Client: The target is a DUF3024 domain-containing protein from Xanthomonadaceae, possibly one domain of a longer chain: MIDSEELHATLRKALEDTSQVFTGHVQDADAYIAQGKDHLLAHVLDPPVLAVAVPNDHARSCKVTIDRLEGYALANSESYWLLYCPEDRLFWLAWGSDPLNLSLSGFSGTDALEVWLC
The starting binder, a 125-residue nanobody numbered straight along the chain, is: QVQLVESGGGLVQAGGSLRLSCAASGRTFSLKYMGWFRQAPGKEREFVAAIHLRILYTYYADSVKGRFTISRDNAKNTVYLQMNSLKPEDTAVYYCAAATPSDFNFSGLSTAAYWGQGTQVTVSS

Predicted starting complex, target first:
Amino acid sequence: MIDSEELHATLRKALEDTSQVFTGHVQDADAYIAQGKDHLLAHVLDPPVLAVAVPNDHARSCKVTIDRLEGYALANSESYWLLYCPEDRLFWLAWGSDPLNLSLSGFSGTDALEVWLC
Amino acid sequence: QVQLVESGGGLVQAGGSLRLSCAASGRTFSLKYMGWFRQAPGKEREFVAAIHLRILYTYYADSVKGRFTISRDNAKNTVYLQMNSLKPEDTAVYYCAAATPSDFNFSGLSTAAYWGQGTQVTVSS
């Protein structure tokens, strides 16, 4: 079981490197990244909560191979959730109303902001 | 699947304003952006504006920057296009469009996954 401080530290460390964020579609990359970071940080859960997610049909068409994610929700905005899975050490984007019954969107990575902005 | 329904088009004099609305329904959870394109007779469809549905980042074509504003209603799956200082060259059919992450991570905004039926905007001189 991972402590809340450790989970928040993992997120903060990941946010130090946003180099994987795709910015080819935007006019001002620095403003886009800054706005994304501010939004993510404003929606961090304190404490993080346990989360369970499964891939939907779209995620499977994107070659997501896990059957079920068990981990932690670190942030939530409306129906969207940033999950962290300790087993693969990746962040995942998920959606739904119940953190114990989420759907995976098919995006994961080591760059938390990249995943949040997907 | 997602359905997009536009409204708010019409006839307006140059210098006037209109507000377009686009309501999304269905499986909207996978959408990353919603936005607007337009097509005048005999021309290719062109990008107008888009908004990131989660963080509300906005993006505009140069031809409308400063005159048009895109926004989203937090309580609804609806985006708006406020069009001010309208010119005759803004005359077009305006289409609402929606994109998933896989459709929009390219420079080509024409790869939107879902389209509305369009609403006519006519700006008279």
């Amino acid at each position: 079981m991972i402590d809340s401080e450790e989970l928040h530290a993992t997120l903060r460390k990941a946010l130090e490197d946003t180099s994987q964020v795709f910015t080819g579609h935007v006019q001002d990359a620095d403003a886009y990244i800054a706005q994304g970071k501010d939004h993510l940080l404003a929606h961090v859960l304190d404490p993080p909560v346990l989360a369970v997610a499964v891939p939907n049909d779209h995620a499977r068409s994107c070659k997501v191979t896990i059957d079920r994610l068990e981990g932690y929700a670190l942030a939530n905005s409306e129906s969207y959730w940033l999950l962290y899975c300790p087993e693969d050490r990746l962040f995942w984007l998920a959606w739904g109303s119940d953190p114990l019954n989420l759907s995976l969107s098919g995006f994961s990575g080591t760059d938390a902001l990249e995943v949040w902005l997907c | 699947q997602v359905q997009l329904v536009e409204s708010g088009g019409g006839l307006v004099q140059a210098g006037g304003s209109l507000r377009l609305s686009c309501a999304a329904s269905g499986r909207t959870f996978s959408l990353k952006y919603m936005g607007w394109f337009r097509q005048a007779p005999g021309k290719e469809r062109e990008f107008v504006a888009a908004i990131h549905l989660r963080i509300l980042y906005t993006y505009y074509a140069d031809s409308v920057k400063g005159r048009f504003t895109i926004s989203r209603d937090n309580a609804k799956n609806t985006v708006y296009l406020q069009m001010n200082s309208l010119k005759p060259e803004d005359t077009a059919v305006y289409y609402c469009a929606a994109a998933t992450p896989s459709d929009f991570n390219f420079s080509g905004l024409s790869t939107a996954a879902y389209w509305g039926q369009g609403t006519q905007v006519t700006v008279s001189s």
Where does the binder sit?

Consultant: On a surface built from the target's loop F22 to D28, its helix residues A31 to H39, its strand residues Y80 and W95, and its C-terminal end, W116 to C118. CDR2 lies centrally: the binder's I55 and Y57 pack on the helix, while H52 and R54 reach the C-terminal end. CDR1 meets H25, Y80, W95 and C118, and CDR3 adds P101 and F104. All of this, structures and verdicts alike, comes from computed interface scores; no experiment has tested any of it.

Client: Start with CDR3. The binder's F104 packs on the target's H25. Can F104S be regarded as beneficial for engagement of the target?

Consultant: No, it is predicted to be inconsequential, so the template stays as it is. S104 packs on the target's F22 instead of H25. The ring's contact was probably worth little, since a small polar side chain does about as well.

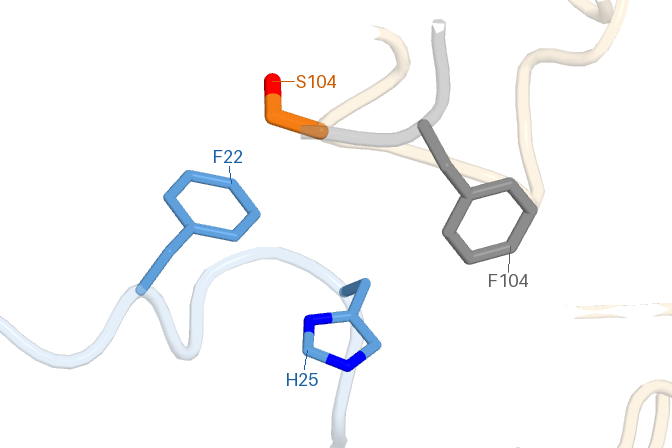
F104S in close-up, with the old side chain in gray, the new one in orange and the target's F22 and H25 in blue. Here and below, any dashes link polar atoms that lie close in one sampled model; the description keeps to bonds found in a majority of the models.

Client: In CDR2, the binder's Y57 packs on the target's V26, A31, Y32 and Q35. Is the effect of Y57I on affinity positive, negative, or null?

Consultant: Negative, and by a wide margin, in the predictions. The template is unchanged. The model finds no dependable placement for the variant, so there are no new contacts to read. Isoleucine is greasy but has no aromatic ring, which suggests that greasiness alone cannot fill this spot.

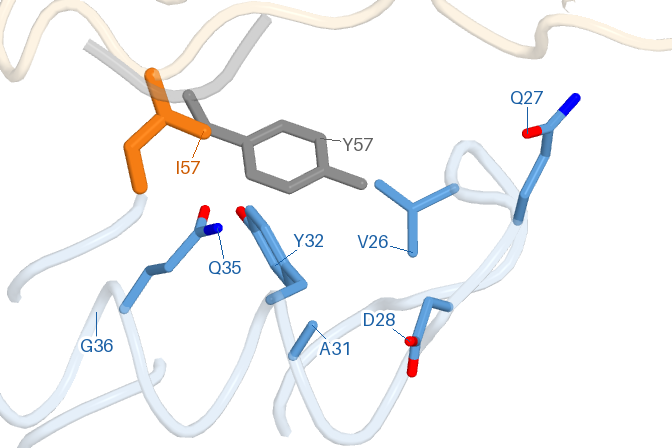
Y57I in close-up, beside the target's V26, A31, Y32 and Q35.

Client: The binder's T28, in CDR1, only grazes the target's Y80. Is T28I harmful or helpful?

Consultant: Neither, apparently; predicted binding hardly moves, and the template stands. I28 makes the same glancing contact with Y80. With so little touching the target here, trading a polar side chain for a greasy one probably has nothing to act on.

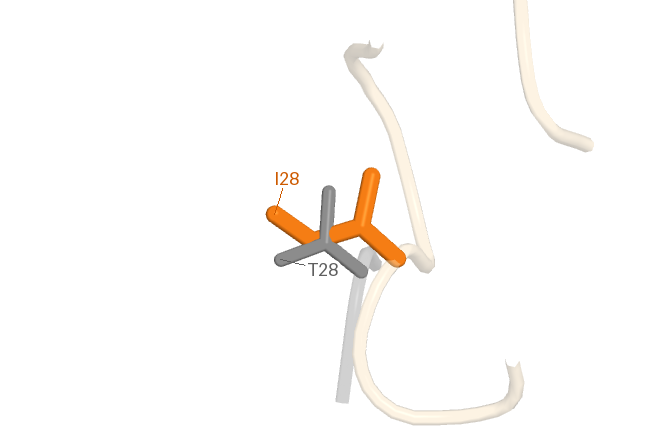
T28I in close-up, where no target residue is close enough to be drawn.

Client: Back to F104, still a phenylalanine in the template and still packed on the target's H25. F104L: keep or toss, binding-wise?

Consultant: Either. Binding is predicted to be unaffected, and the template keeps F104. L104 leaves H25 and makes only slight contact with the target's F22. Like serine before it, leucine suggests that this position does not depend on an aromatic ring.

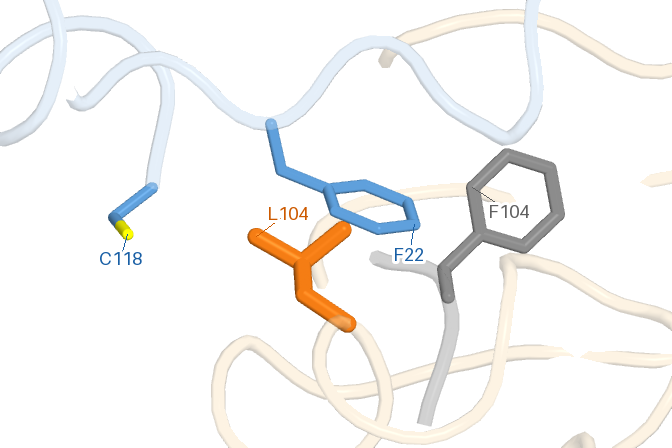
F104L in close-up, with the old binder laid onto the new pose and the target's F22 and C118 drawn.

Client: Y57 again, with its packing on V26, A31, Y32 and Q35 of the target. Does Y57A weaken binding?

Consultant: Yes, it does, severely, according to the predictions, and the template is not replaced. Once more the variant has no pose worth trusting. Alanine takes away nearly the whole side chain, so the likely cost is the bulk that covered the helix.

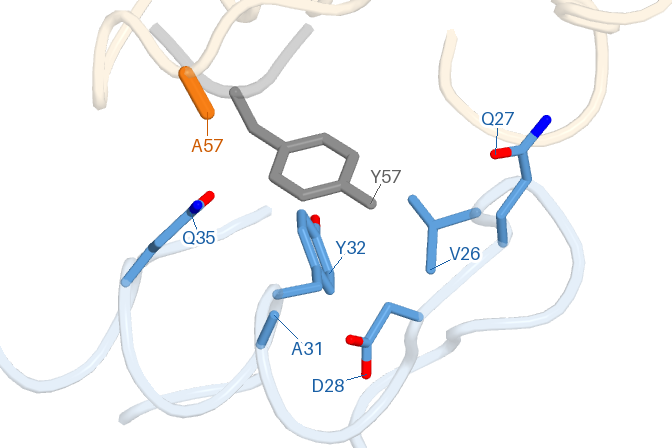
Y57A in close-up, beside the target's V26, A31, Y32 and Q35.

Client: Four edits together now. In the template, S30 grazes the target's Y80; H52 hydrogen-bonds through its side chain to the backbone of L117; R54 packs on Y80 and its side chain bonds to the backbone of W116 and C118; Y59 packs on H25 and V26. Can S30K/H52Q/R54F/Y59W be regarded as beneficial for engagement of the target?

Consultant: No, the set is predicted to be detrimental, so the template stays. K30 gains packing on the target's W95, and W59 bonds to the backbone of H25. But Q52 hardly meets L117, and F54 keeps Y80 while losing the bonds to W116 and C118. Phenylalanine has no polar group to replace those of arginine, a plausible part of the loss, though the edits cannot be separated.

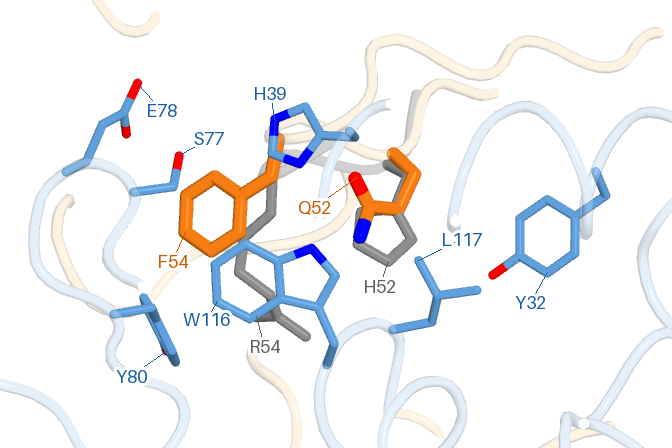
R54F and H52Q in close-up, beside the target's Y32, H39, Y80, W116 and L117.

Client: Another set of four. T28 grazes the target's Y80, H52 bonds to the backbone of L117, L56 just reaches Q35, and I55 packs on Y32, G36, H39 and L117 while its backbone bonds to Q35. Is the effect of T28R/H52T/I55L/L56F on affinity positive, negative, or null?

Consultant: Negative, and heavily so, as modelled. The template carries on unchanged. No reliable pose emerges, so the contacts cannot show which edit does the damage. Two of the four, H52T and I55L, alter side chains with substantial contacts, which makes them the likelier suspects, but this round does not settle it.

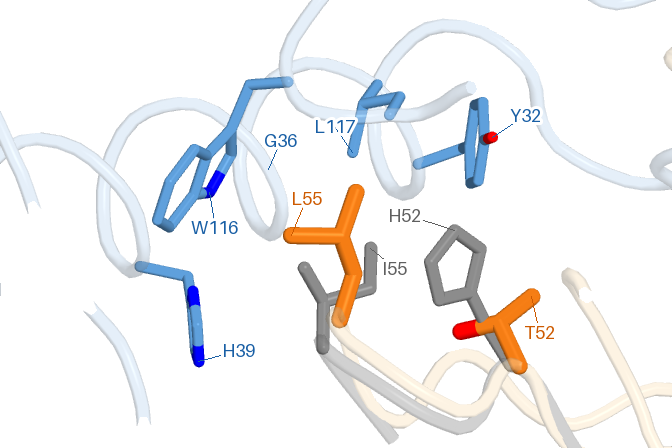
I55L and H52T in close-up, with the variant laid onto the earlier design's pose beside the target's Y32, G36, H39, W116 and L117.

Client: Then take H52 alone, with its side-chain bond to the backbone of the target's L117. Is H52S harmful or helpful?

Consultant: Harmful, apparently, and the predicted loss is large. The template retains H52. The variant has no convincing pose. Serine can still hydrogen-bond, but it is much smaller than histidine, so it is probably too short to do the same job.

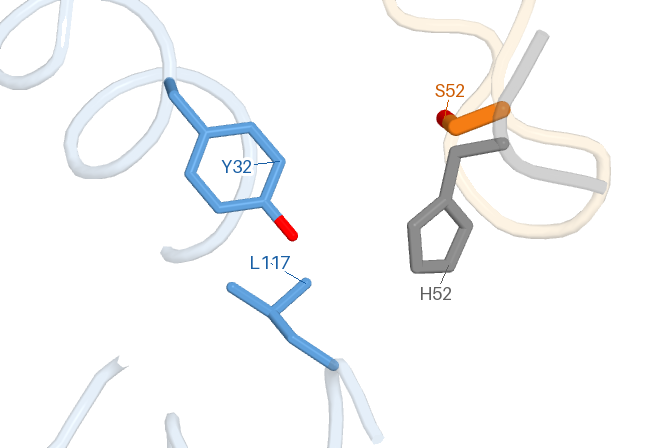
H52S in close-up, beside the target's Y32 and L117.

Client: And I55 alone, which packs on the target's Y32, G36, H39 and L117. I55L: keep or toss, binding-wise?

Consultant: Toss; binding is predicted to worsen greatly, and the template keeps I55. The model again fails to settle on a placement. Leucine is as greasy as isoleucine and the same size, but branches differently, so the fit here may depend on side-chain shape.

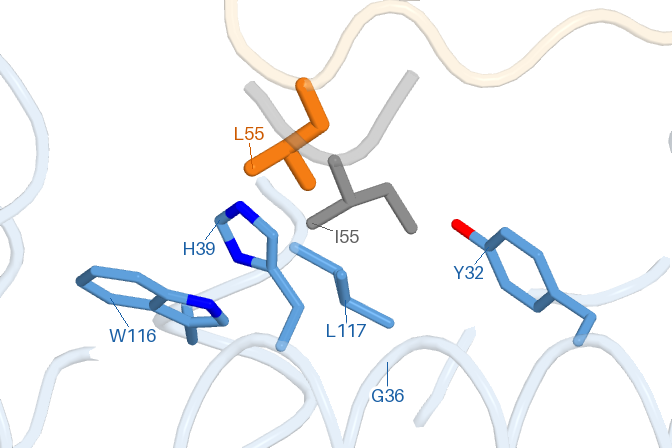
I55L in close-up, beside the target's Y32, G36, H39, W116 and L117.

Client: In CDR1, the binder's K32 packs on C118, at the target's C-terminal end. Does K32P weaken binding?

Consultant: No, it is predicted to strengthen it, and K32P enters the template. P32 still packs on C118, although the binder's P101 loses its own contact there. The contacts alone do not explain the gain; one possibility is that a compact, uncharged side chain suits this spot better than a long, charged one.

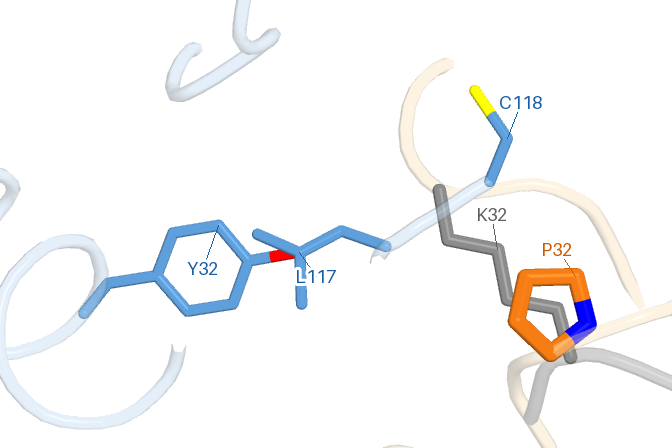
K32P in close-up, beside the target's Y32, L117 and C118.

Client: With P32 in place, consider L56 in CDR2, which only just reaches the target's Q35. Can L56I be regarded as beneficial for engagement of the target?

Consultant: No, it is predicted to be detrimental, and the template keeps L56. Oddly, I56 gains a hydrogen bond from its backbone to Q35. The contacts therefore do not account for the loss.

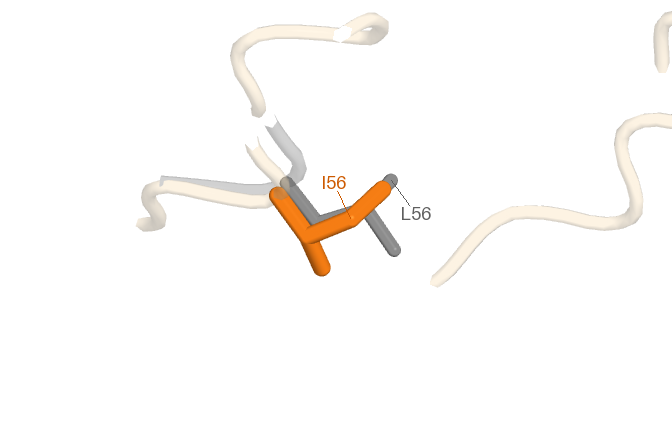
L56I in close-up, where no target residue is close enough to be drawn.

Client: The binder's F29, in CDR1, packs on the target's Y80 and W95, and its backbone bonds to Y80. Is the effect of F29Y on affinity positive, negative, or null?

Consultant: Positive, by the predictions, and F29Y joins K32P in the template. Y29 keeps all of those contacts and adds a hydrogen bond to the target's N56. Tyrosine is essentially phenylalanine with a hydroxyl group, so the likely benefit is a polar contact gained without giving up the ring.

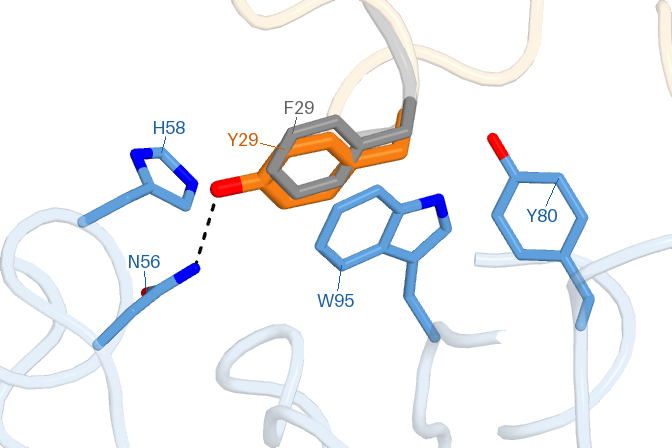
F29Y in close-up, beside the target's N56, H58, Y80 and W95.

Client: In CDR3, the binder's F106 packs on the target's H25. Is F106L harmful or helpful?

Consultant: Neither, apparently; the computed change is negligible, and F106 remains in the template. L106 packs on H25 and also reaches V26. Both side chains are greasy, and either seems able to cover this patch.

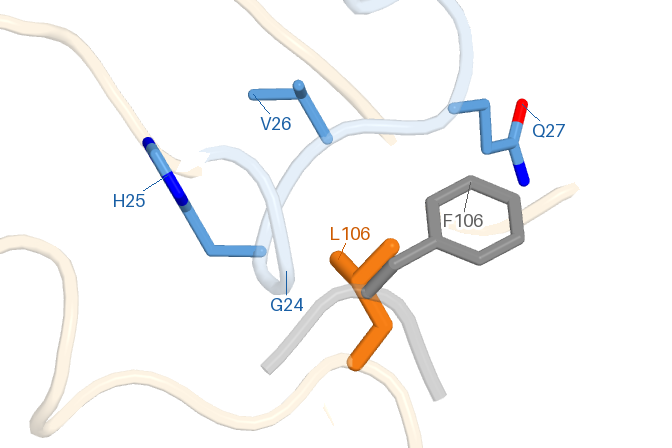
F106L in close-up, beside the target's H25, V26 and Q27.

Client: Y57 in the current template packs on the target's V26, Y32 and Q35. Y57K: keep or toss, binding-wise?

Consultant: Toss; binding is expected to worsen drastically. The template holds. No trustworthy pose comes out. Lysine is long enough to reach the helix, but it is charged and has no ring, a poor match for the greasy part of this surface.

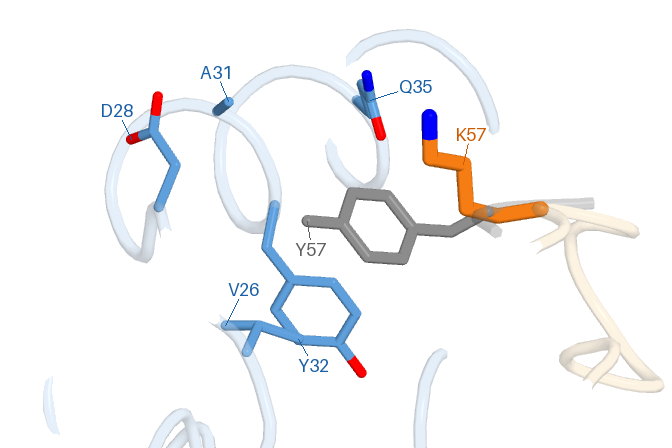
Y57K in close-up, beside the target's V26, A31, Y32 and Q35.

Client: Histidine does have a ring, and the template's Y57 still packs on V26, Y32 and Q35 of the target. Does Y57H weaken binding?

Consultant: Yes, it does, and by a lot, in the predictions, so Y57 stays in the template. The variant's placement is too uncertain to read. Histidine's ring is smaller and more polar than tyrosine's, so being aromatic is apparently not enough; size seems to count too.

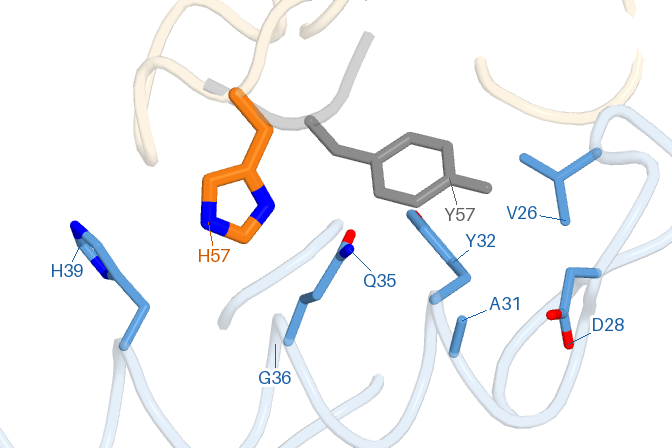
Y57H in close-up, beside the target's V26, A31, Y32, Q35 and H39.

Client: H52 now both packs on the target's L117 and bonds to its backbone. Can H52M be regarded as beneficial for engagement of the target?

Consultant: No, it is predicted to be strongly detrimental, and the template is untouched. M52 still packs on L117, but the hydrogen bond is gone, and the binder's P32, Y57 and Y59 lose contacts with C118, V26 and H25. Methionine has bulk but cannot replace histidine's polar contact, which probably matters here.

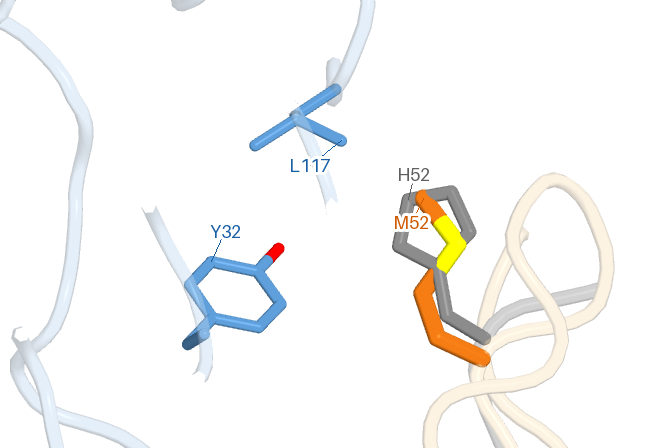
H52M in close-up, beside the target's Y32 and L117.

Client: Four at once. Y33 packs on and hydrogen-bonds to the target's H25, Y57 packs on V26, Y32 and Q35, F106 packs on H25, and A112 has no steady contact. Is the effect of Y33E/Y57F/F106L/A112G on affinity positive, negative, or null?

Consultant: Positive, as predicted for the set, and all four edits enter the template. E33 keeps both contacts with H25, L106 keeps its packing there, and F57 covers V26, Y32 and Q35 and adds A31. G112 touches nothing steadily. Phenylalanine preserves tyrosine's large ring, which may be why position 57 tolerates it, but the gain cannot be assigned to any one edit.

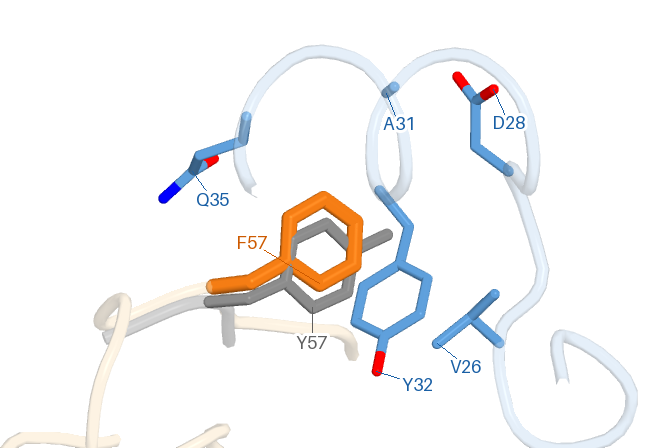
Y57F in close-up, beside the target's V26, A31, Y32 and Q35.

Client: From that template, R54 packs on the target's Y80 and its side chain bonds to the backbone of W116, L117 and C118. L56 just reaches Q35, F104 grazes H25, and L106 packs on H25. Is R54T/L56Q/F104H/L106R harmful or helpful?

Consultant: Harmful, apparently, with a large predicted loss, so the template stands. T54 keeps only its backbone bond to H39. R106 shifts to F22, F107 and E114, H104 has no steady contact, and Q56 still just reaches Q35. Elsewhere, the binder's R72 loses its salt bridge with E78. Threonine is far shorter than arginine, so the lost grip on the C-terminal end is a likely contributor, though the edits came together.

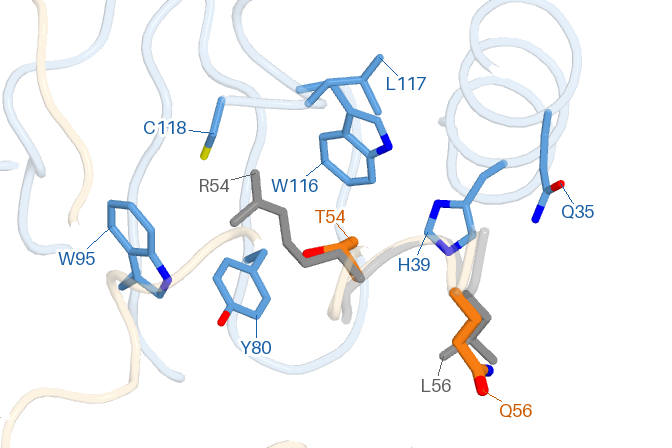
R54T and L56Q in close-up, beside the target's Q35, H39, Y80, W116, L117 and C118.

Client: Which design comes out on top?

Consultant: The current template, which carries F29Y, K32P, Y33E, Y57F, F106L and A112G and is predicted to be far better than the start: QVQLVESGGGLVQAGGSLRLSCAASGRTYSLPEMGWFRQAPGKEREFVAAIHLRILFTYYADSVKGRFTISRDNAKNTVYLQMNSLKPEDTAVYYCAAATPSDFNLSGLSTGAYWGQGTQVTVSS

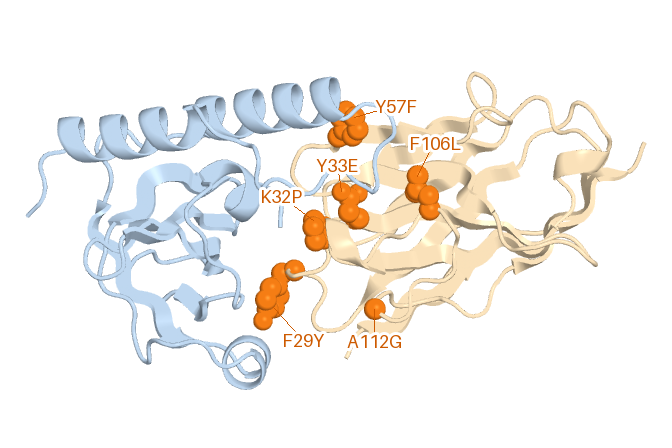
The whole complex, with the target in pale blue, the binder in pale orange and the side chains that differ from the start as orange spheres.

Client: So what does this target want from a binder?

Consultant: The predictions favor a CDR2 that covers the helix and holds the C-terminal end. Position 57 wants a large, mostly greasy aromatic ring: tyrosine works and phenylalanine is tolerated, while isoleucine, alanine, lysine and histidine all fail. Position 55 wants isoleucine, and even leucine is too great a change. Position 52 wants histidine, which combines bulk with a polar contact to L117; serine and methionine each fall short. Position 54 seems to want arginine for its bonds to the C-terminal backbone, though its replacements were only tried alongside other edits. L56 is best left alone, for reasons the contacts do not show.

In CDR1, tyrosine at 29 is favored for adding a polar contact to an aromatic one, and proline at 32 is favored over lysine. Glutamate at 33 keeps the contacts with H25, but its own share of the gain is unknown. Positions 28 and 104 are forgiving of the single changes tried, and 106 accepts phenylalanine or leucine. What to avoid is shrinking, charging or reshaping the side chains at the center of CDR2.